# Designing a nanobody against an N-acetyltransferase

The target, an N-acetyltransferase: MATEFSDQTDASRYAMHVDGELVGVLDYRILGDSISLTRAFTVPHHRGKGYAAQLVEYAVGEIEKGGTLRIVPMCWYVADWFEAHPDRAALLQRRAG

The starting nanobody, numbered sequentially rather than by an antibody scheme: QVQLVESGGGLVQAGGSLRLSCAASGRLDDDWRVGWFRQAPGKERESVAAISWGFGVTHYADSVKGRFTISRDNSKNTVYLQMNSLKPEDTAVYYCAAVRGDYNTDRDDYDYWGQGTQVTVSS

Folding the sequences together gives this model.
Amino acid sequence: MATEFSDQTDASRYAMHVDGELVGVLDYRILGDSISLTRAFTVPHHRGKGYAAQLVEYAVGEIEKGGTLRIVPMCWYVADWFEAHPDRAALLQRRAG
Amino acid sequence: QVQLVESGGGLVQAGGSLRLSCAASGRLDDDWRVGWFRQAPGKERESVAAISWGFGVTHYADSVKGRFTISRDNSKNTVYLQMNSLKPEDTAVYYCAAVRGDYNTDRDDYDYWGQGTQVTVSS
Repeated sequence: MATEFSDQTDASRYAMHVDGELVGVLDYRILGDSISLTRAFTVPHHRGKGYAAQLVEYAVGEIEKGGTLRIVPMCWYVADWFEAHPDRAALLQRRAG
Repeated sequence: QVQLVESGGGLVQAGGSLRLSCAASGRLDDDWRVGWFRQAPGKERESVAAISWGFGVTHYADSVKGRFTISRDNSKNTVYLQMNSLKPEDTAVYYCAAVRGDYNTDRDDYDYWGQGTQVTVSS
């Protein structure tokens, strides 16, 4: 099983592929100093396998590495993910400018 | 692909308690959110409480905070709403609803709904 994560900047989304198949995406919008995570979507026959949570973890890690953007969880799934990961809450308060 | 059946509604005096149950026919995995909604006569349906199945995160409407508790029992595939200190304004039909977080992330939109159970709080 080959799992691949990517940032599809032209489409403003993070994407996850498993064995070459797209399994899910996480849409974003960058405005000023923030990045809003707006919608999670998993391809129907790939649902229920934990891919959405893995993609959120990937996206949050990439934004953290980037060092400047504040995360705005615009959808309930990402918002609840952050509630469940309080050690990552600083990314909601980022001021790097 | 999931059916939801509410139970536990009834008539209760103000200050009393009721526990609502929502049994799901399909397996609820980690990506589900289950919520309770209510609709009083002549009013729009409103969110009361919600729980993320996998995350265990709970949410409450301000009007019920401190009085209502949502919980889940994974072994019974069931969500509960414990309602304490009931008031006449809690009178409504209560609905259980569910949505998957790996495709429907709109906070206002749930895909699966139960038939509702009546709660009546007398003064």

All structures and effects on binding described here are computed estimates, presumably reasonable but never measured.

1. The first candidate changes phenylalanine 55 to tryptophan in the binder's CDR2 loop, with valine 99 to tyrosine and arginine 100 to proline in CDR3. It is predicted to bind more weakly. Trp55 meets the same target residues as Phe55 (Tyr77, Asp80, Trp81 and Ala84), but Tyr99 only grazes target Trp76, against which valine rests, and Pro100 gives up target Arg47. Binder Asp102 also loses its backbone pairing with target Thr42, and binder Tyr103 leaves target Phe41. This suggests a disturbed CDR3, though no single mutation can be blamed. The starting design remains the parent sequence, which is replaced only when a candidate improves on it.

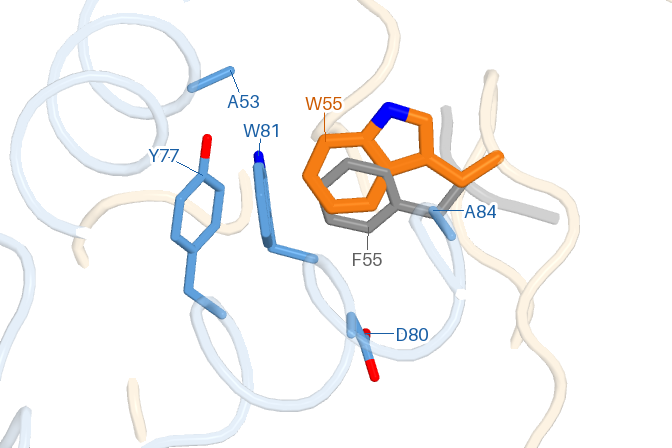
Phenylalanine 55 to tryptophan, with the old side chain in gray, the new one in orange, and target residues including Tyr77, Asp80 and Trp81 in blue. Dashes in these pictures mark polar contacts in a single prediction; the text goes by what most predictions agree on, which may be fewer bonds.

2. Mutating tryptophan 32 to tyrosine in CDR1 raises predicted affinity. Neither ring makes a lasting contact with the target, so the contacts do not explain the gain. An effect on the shape of the binder's own loop is one possibility. Tyr32 enters the parent sequence.

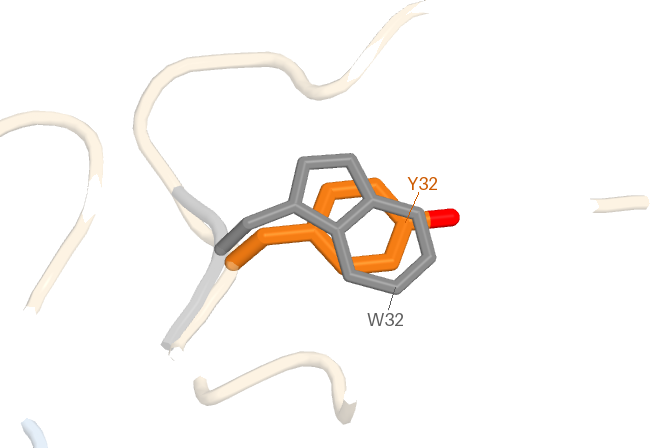
Tryptophan 32 to tyrosine, with no target residue near enough to appear.

3. Changing tyrosine 103 to lysine in CDR3 is computed to be unfavorable. The tyrosine lies against target Phe41 and Arg47, whereas the lysine only brushes target Ala40 and Arg47. Binder Asp102 gains contact with Phe41 and a salt bridge to Arg47, but these do not compensate. Placing a positive charge near an arginine may be part of the cost.

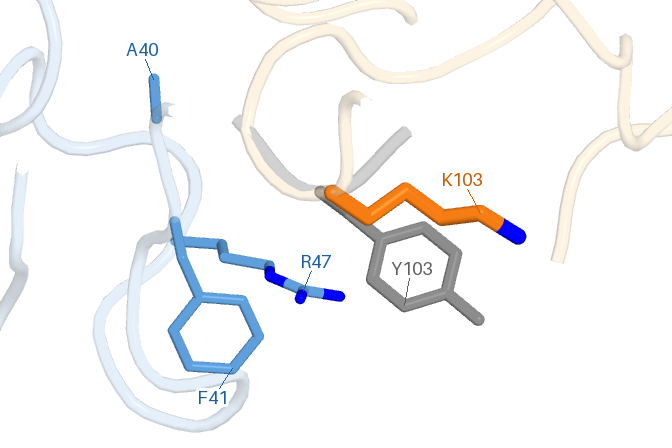
Tyrosine 103 to lysine, beside target Ala40, Phe41 and Arg47.

4. With aspartate 29 to histidine in CDR1, predicted affinity falls sharply. Both residues rest against Gly48 in a target loop, so little changes at the mutated site. Nearby, however, binder Asp31 loses its hydrogen bond to target Tyr77. Asp29 may help hold CDR1 in a shape that allows this bond, which is a reason to inspect a mutation's neighbors too.

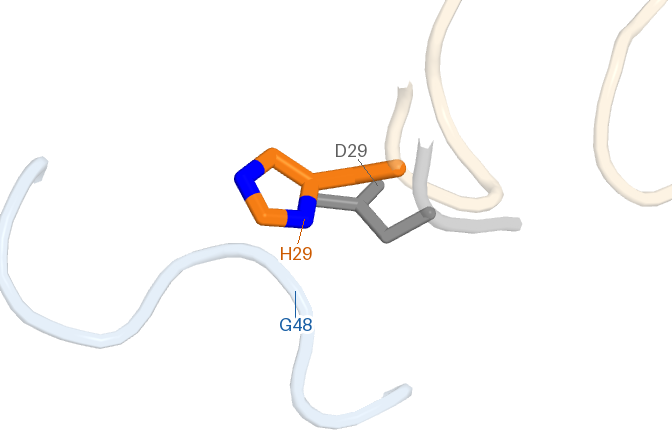
Aspartate 29 to histidine, next to target Gly48.

5. This candidate combines tyrosine 103 to serine, asparagine 104 to glycine and threonine 105 to serine, all in CDR3. It is predicted to bind more tightly. Ser103 keeps only a light touch on target Phe41 and Arg47, and Ser105 gives up the threonine's contacts with target Arg39 and Cys75. Position 104 trades a backbone hydrogen bond to target Trp76 for bonds to target Arg39 and the backbone of Ala40, while binder Asp102 settles against target Ala40, Phe41 and Ala52. Smaller residues plausibly let the loop lie closer along the target strand spanning Thr38 to Thr42. The credit belongs to the group, and all three mutations are carried forward.

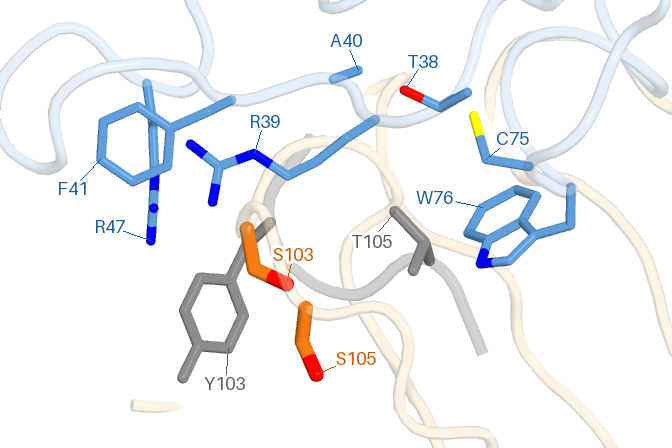
Tyrosine 103 to serine and threonine 105 to serine, with target Arg39, Ala40, Phe41, Arg47 and Cys75.

6. Next come aspartate 29 to proline and aspartate 31 to asparagine in CDR1, with arginine 100 to methionine in CDR3. The result is a large predicted loss. Met100 stays against target Arg47 and removes a close pairing of positive charges, which would ordinarily help. Yet the binder shifts: position 29 moves from target Gly48 to Arg47, and Asn31 touches target Tyr77 without a hydrogen bond. Binder Asp102 also loses its backbone pairing with target Thr42 and its contact with target Ala52. Any benefit from relieving the repulsion appears to be outweighed.

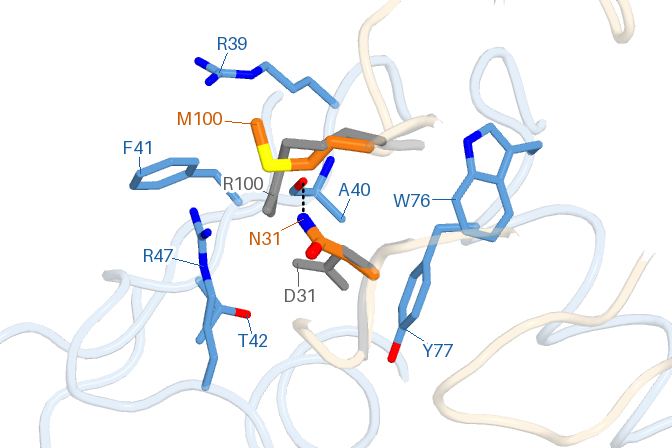
Aspartate 31 to asparagine and arginine 100 to methionine near target Thr42, Arg47 and Tyr77, with the old binder overlaid on the new pose.

7. Tyrosine 32 to aspartate, valine 57 to lysine and arginine 100 to glycine alter CDR1, CDR2 and CDR3 together. The candidate is predicted to bind far worse. In the parent sequence, Tyr32 skims target Trp76, Val57 sits against target Asp80, Glu83 and Ala84, and Arg100 leans on target Arg47. The mutant cannot be placed reliably on the target, so there are no new contacts to interpret and no way to divide the blame.

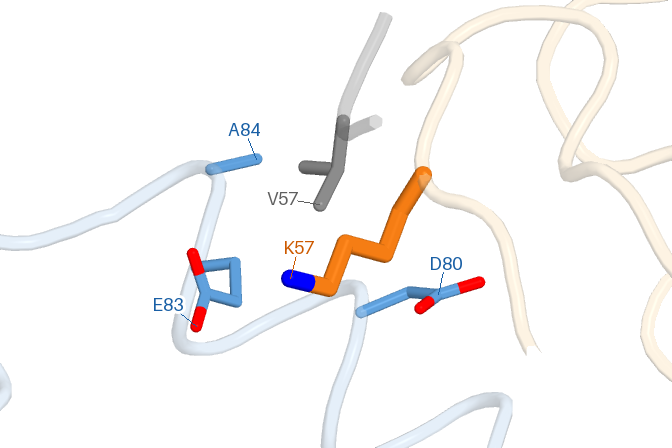
Valine 57 to lysine, with target Asp80, Glu83 and Ala84.

8. Mutating serine 103 to asparagine in CDR3 gives a predicted gain. Like serine, asparagine makes only glancing contact with target Ala40, Phe41 and Arg47. The difference appears next door, where the backbone of binder Asp102 gains a hydrogen bond to Arg47. A neutral, polar residue may help position this backbone without the charge that lysine brings. Asn103 joins the parent sequence.

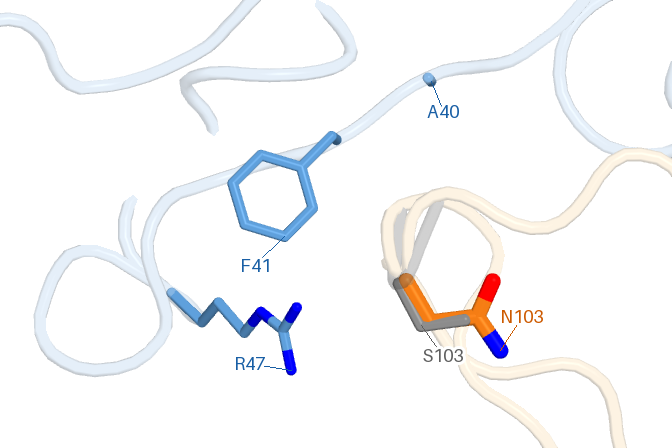
Serine 103 to asparagine, beside target Ala40, Phe41 and Arg47.

9. Phenylalanine 55 to isoleucine in CDR2 accompanies glycine 101 to serine and glycine 104 to leucine in CDR3. Predicted affinity drops steeply. Ile55 fails to reach target Ala84, Ser101 presses more closely on target Trp76 and Tyr77, and Leu104 loses the backbone pairing with target Ala40. The binder changes position, and its Asp31 leaves target Tyr77 to bond with target Thr42. Side chains in place of the glycines may crowd the loop, although the loss of the ring at 55 could also contribute.

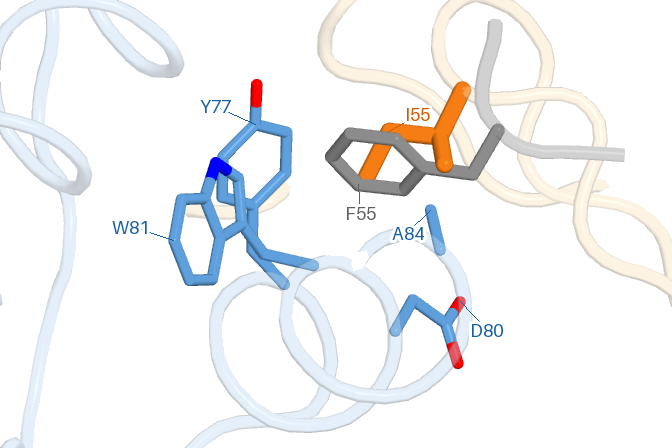
Phenylalanine 55 to isoleucine, among target Tyr77, Asp80, Trp81 and Ala84.

10. With valine 57 to arginine in CDR2, the nanobody is predicted to bind more weakly. Arginine keeps contact with target Asp80 and Glu83 and adds a salt bridge to Glu83, but loses the valine's contact with target Ala84. A compact nonpolar group seems to suit this helical surface better. Surface salt bridges often earn little, since both charges must shed water and a long side chain must give up mobility.

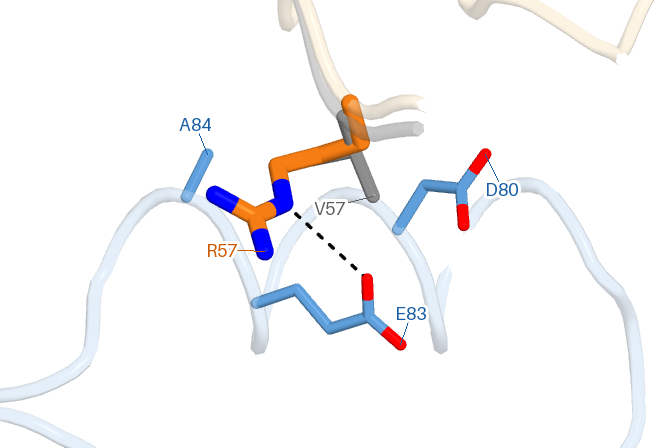
Valine 57 to arginine, alongside target Asp80, Glu83 and Ala84.

11. Changing aspartate 102 to proline in CDR3 is computed to be strongly unfavorable. Proline preserves the packing and the backbone pairing with target Thr42, and even reaches target Tyr77. It lacks the aspartate's side-chain hydrogen bond to Thr42, however, and the backbone bond to target Arg47 disappears. Farther away, binder Asp31 turns from Tyr77 to target Gly48, and binder Arg33 loses its salt bridge with target Asp80. Asp102 may therefore help align the wider interface.

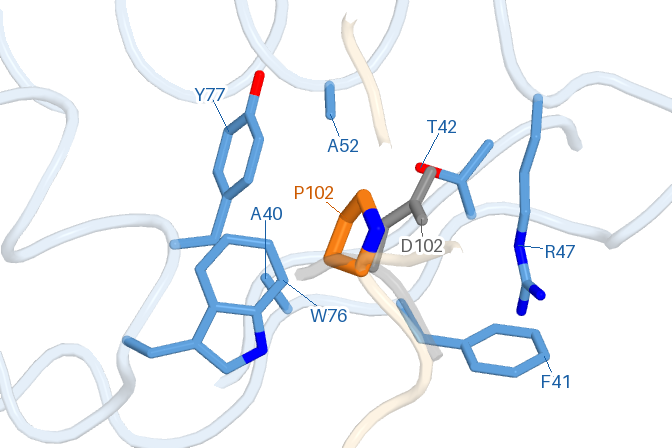
Aspartate 102 to proline, with target Ala40, Phe41, Thr42, Arg47 and Tyr77.

12. Mutating glycine 104 to serine in CDR3 lowers predicted affinity. The backbone hydrogen bond with target Ala40 gives way to a faint contact with target Arg39, and a new bond from binder Asn103 to target Arg47 does not make up for it. Even a small side chain seems to be unwelcome here, perhaps because pairing with the strand requires the close approach or backbone angles that glycine permits.

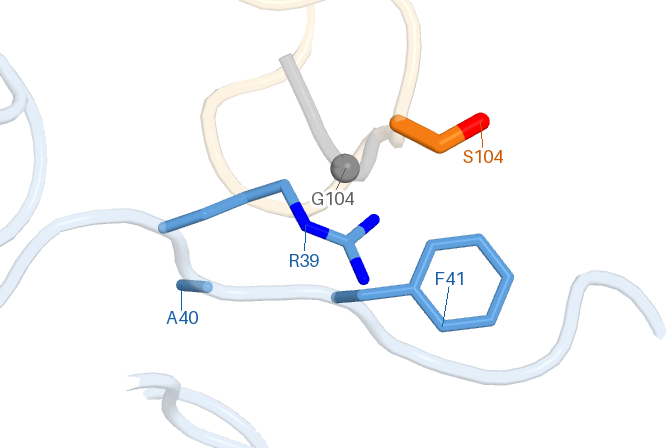
Glycine 104 to serine, near target Arg39, Ala40 and Phe41.

13. This candidate carries aspartate 31 to serine in CDR1, plus phenylalanine 55 to lysine and histidine 59 to tyrosine in CDR2. It is predicted to bind much more weakly. In the parent sequence, Asp31 bonds to target Tyr77, His59 bonds to target Asp80, and Phe55 covers a largely nonpolar patch that includes target Trp81 and Ala84. A charged lysine would probably suit that patch poorly, but no dependable arrangement of the complex emerges, so the cause remains uncertain.

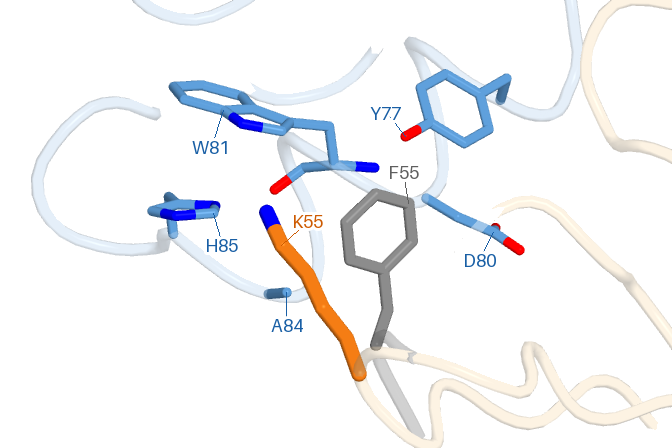
Phenylalanine 55 to lysine near target Tyr77, Asp80, Trp81 and Ala84, with the candidate overlaid on the parent's pose.

14. Glycine 104 to glutamine, serine 105 to leucine and aspartate 108 to threonine, all in CDR3, bring a large predicted loss. Gln104 forfeits the backbone pairing with target Ala40 and merely skirts target Cys75 and Trp76. Position 105 moves its slight contact from target Arg39 to Thr38, and position 108 loses its weak touch on Trp76. Binder Asp102 also loses its bond to target Arg47 and its contact with target Ala52. This fits a preference for glycine at 104, though the other mutations may add to the cost.

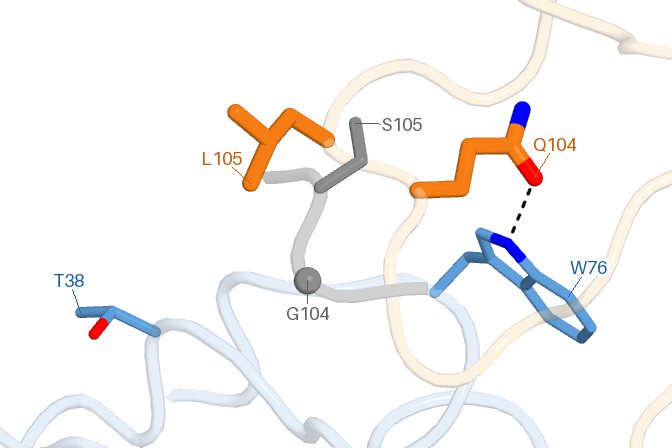
Glycine 104 to glutamine and serine 105 to leucine near target Thr38 and Trp76, with the old binder overlaid on the new pose.

15. Serine 52 to tyrosine and valine 57 to arginine in CDR2 are joined by aspartate 106 to asparagine in CDR3. Predicted affinity falls by a wide margin. Tyr52 lies against target Trp76 and Asp80 but lacks the serine's hydrogen bond to Asp80, and binder His59 loses its bond to the same carboxylate. Arg57 retains only target Glu83, while position 106 moves from target Arg39 to Cys75. Covering a charged group while removing its polar partners is a plausible penalty, on top of the one Arg57 incurs alone.

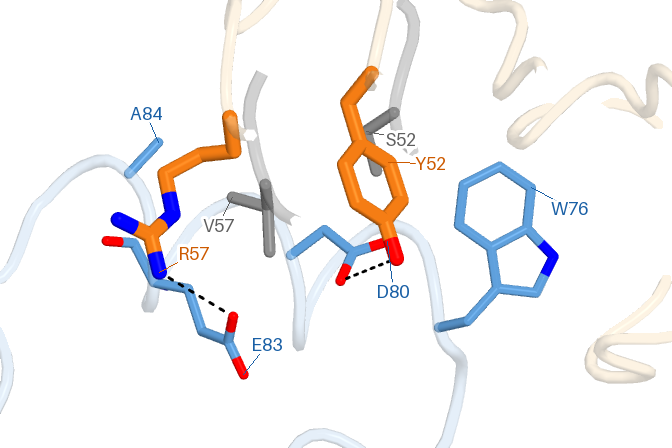
Valine 57 to arginine and serine 52 to tyrosine, with target Trp76, Asp80, Glu83 and Ala84.

16. With aspartate 102 to valine in CDR3, the candidate is predicted to bind far worse. Valine keeps the backbone bonds to target Thr42 and Arg47, but cannot make the side-chain bond to Thr42, and it trades packing with target Ala40, Phe41 and Ala52 for Arg47 and Tyr77. As with proline, binder Asp31 swings from target Tyr77 to Gly48. Together, these nonpolar replacements suggest that the aspartate side chain matters as well as its backbone.

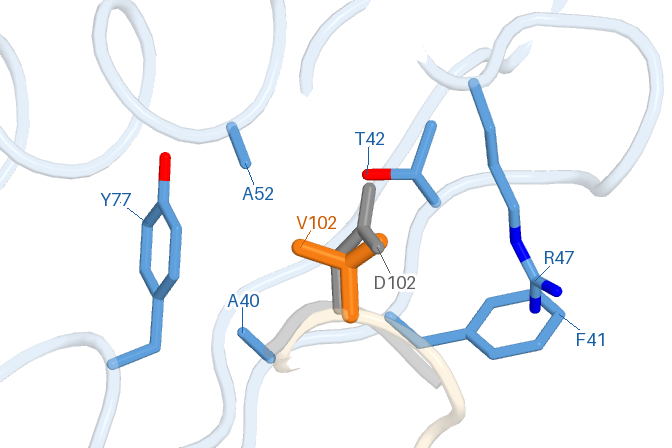
Aspartate 102 to valine, among target Phe41, Thr42, Arg47, Ala52 and Tyr77.

17. Aspartate 31 to tyrosine and arginine 33 to histidine in CDR1 come with glycine 101 to aspartate in CDR3. The combination is computed to be highly unfavorable. In the parent sequence, Asp31 bonds to target Tyr77, Arg33 lies on target Trp76 and forms a salt bridge with target Asp80, and Gly101 lightly meets target Ala40, Trp76 and Tyr77. Histidine, shorter and mostly neutral, is unlikely to replace that salt bridge, but the mutant's placement is too uncertain to confirm this.

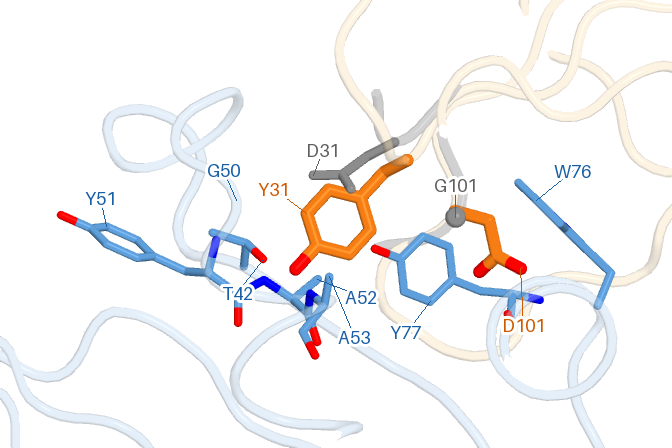
Aspartate 31 to tyrosine and glycine 101 to aspartate near target Thr42, Ala52, Trp76 and Tyr77, with the candidate overlaid on the parent's pose.

18. On its own, aspartate 31 to tyrosine in CDR1 produces a large predicted loss. The tyrosine bonds to the backbone of target Gly50 and Ala53, and rests against them as well as target Ala52 and Tyr77. However, the hydrogen bond to Tyr77 is gone, and binder Asp29 leaves target Gly48. The broader contact apparently cannot replace a short, well-placed polar interaction.

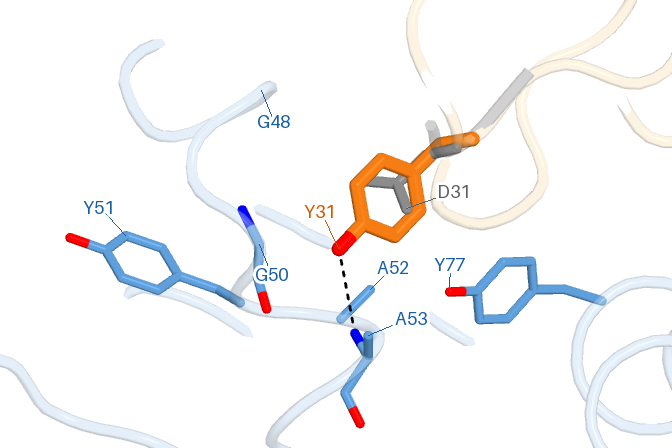
Aspartate 31 to tyrosine, with target Gly48, Gly50, Ala52, Ala53 and Tyr77.

The best design overall is candidate 8, which carries tryptophan 32 to tyrosine, tyrosine 103 to asparagine, asparagine 104 to glycine and threonine 105 to serine. It is predicted to bind far more tightly than the starting nanobody, and its interface is modelled with confidence.

Its sequence is: QVQLVESGGGLVQAGGSLRLSCAASGRLDDDYRVGWFRQAPGKERESVAAISWGFGVTHYADSVKGRFTISRDNSKNTVYLQMNSLKPEDTAVYYCAAVRGDNGSDRDDYDYWGQGTQVTVSS

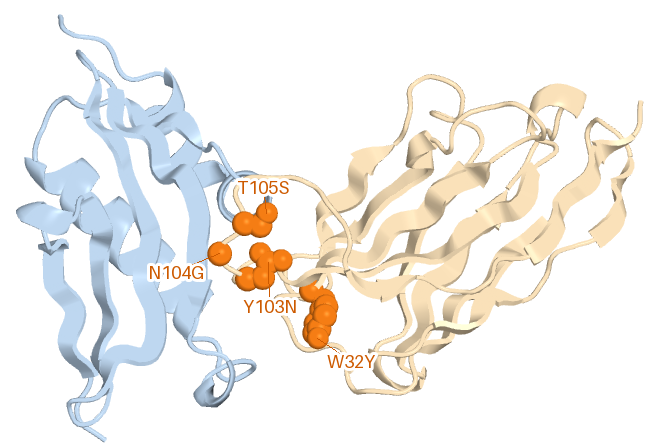
The whole final complex, with the target in pale blue, the binder in pale orange, and side chains that differ from the start as orange spheres.

Along the target's strand, the predictions favor a CDR3 that pairs backbone to backbone. Binder position 102 does best as aspartate, which bonds to target Thr42 through both backbone and side chain, and position 104 as glycine, which pairs with target Ala40. Between them, near target Arg47, the favored residue is a neutral, polar asparagine. Ser105 is supported only as part of a group, and Tyr32 in CDR1 helps for reasons the contacts do not reveal.

On the target's helical surface from Trp76 to Ala84, the predictions favor keeping binder Asp31 bonded to target Tyr77, since every candidate that loses this bond is predicted to bind far worse. Binder Asp29 may support it. Target Asp80 is met by the binder's positive Arg33 and polar Ser52 and His59, while the binder's aromatic Phe55 and compact Val57 and Val99 supply nonpolar packing. Of these six positions, only 57 is mutated alone, so the preferences at the others are less certain.

The predictions argue against a side chain at binder position 104, nonpolar replacements at 102, lysine at 103, arginine at 57, histidine at 29 and a bulky ring at 31. On this target, they favor preserving well-placed hydrogen bonds and close packing over adding bulk or a new salt bridge at their expense.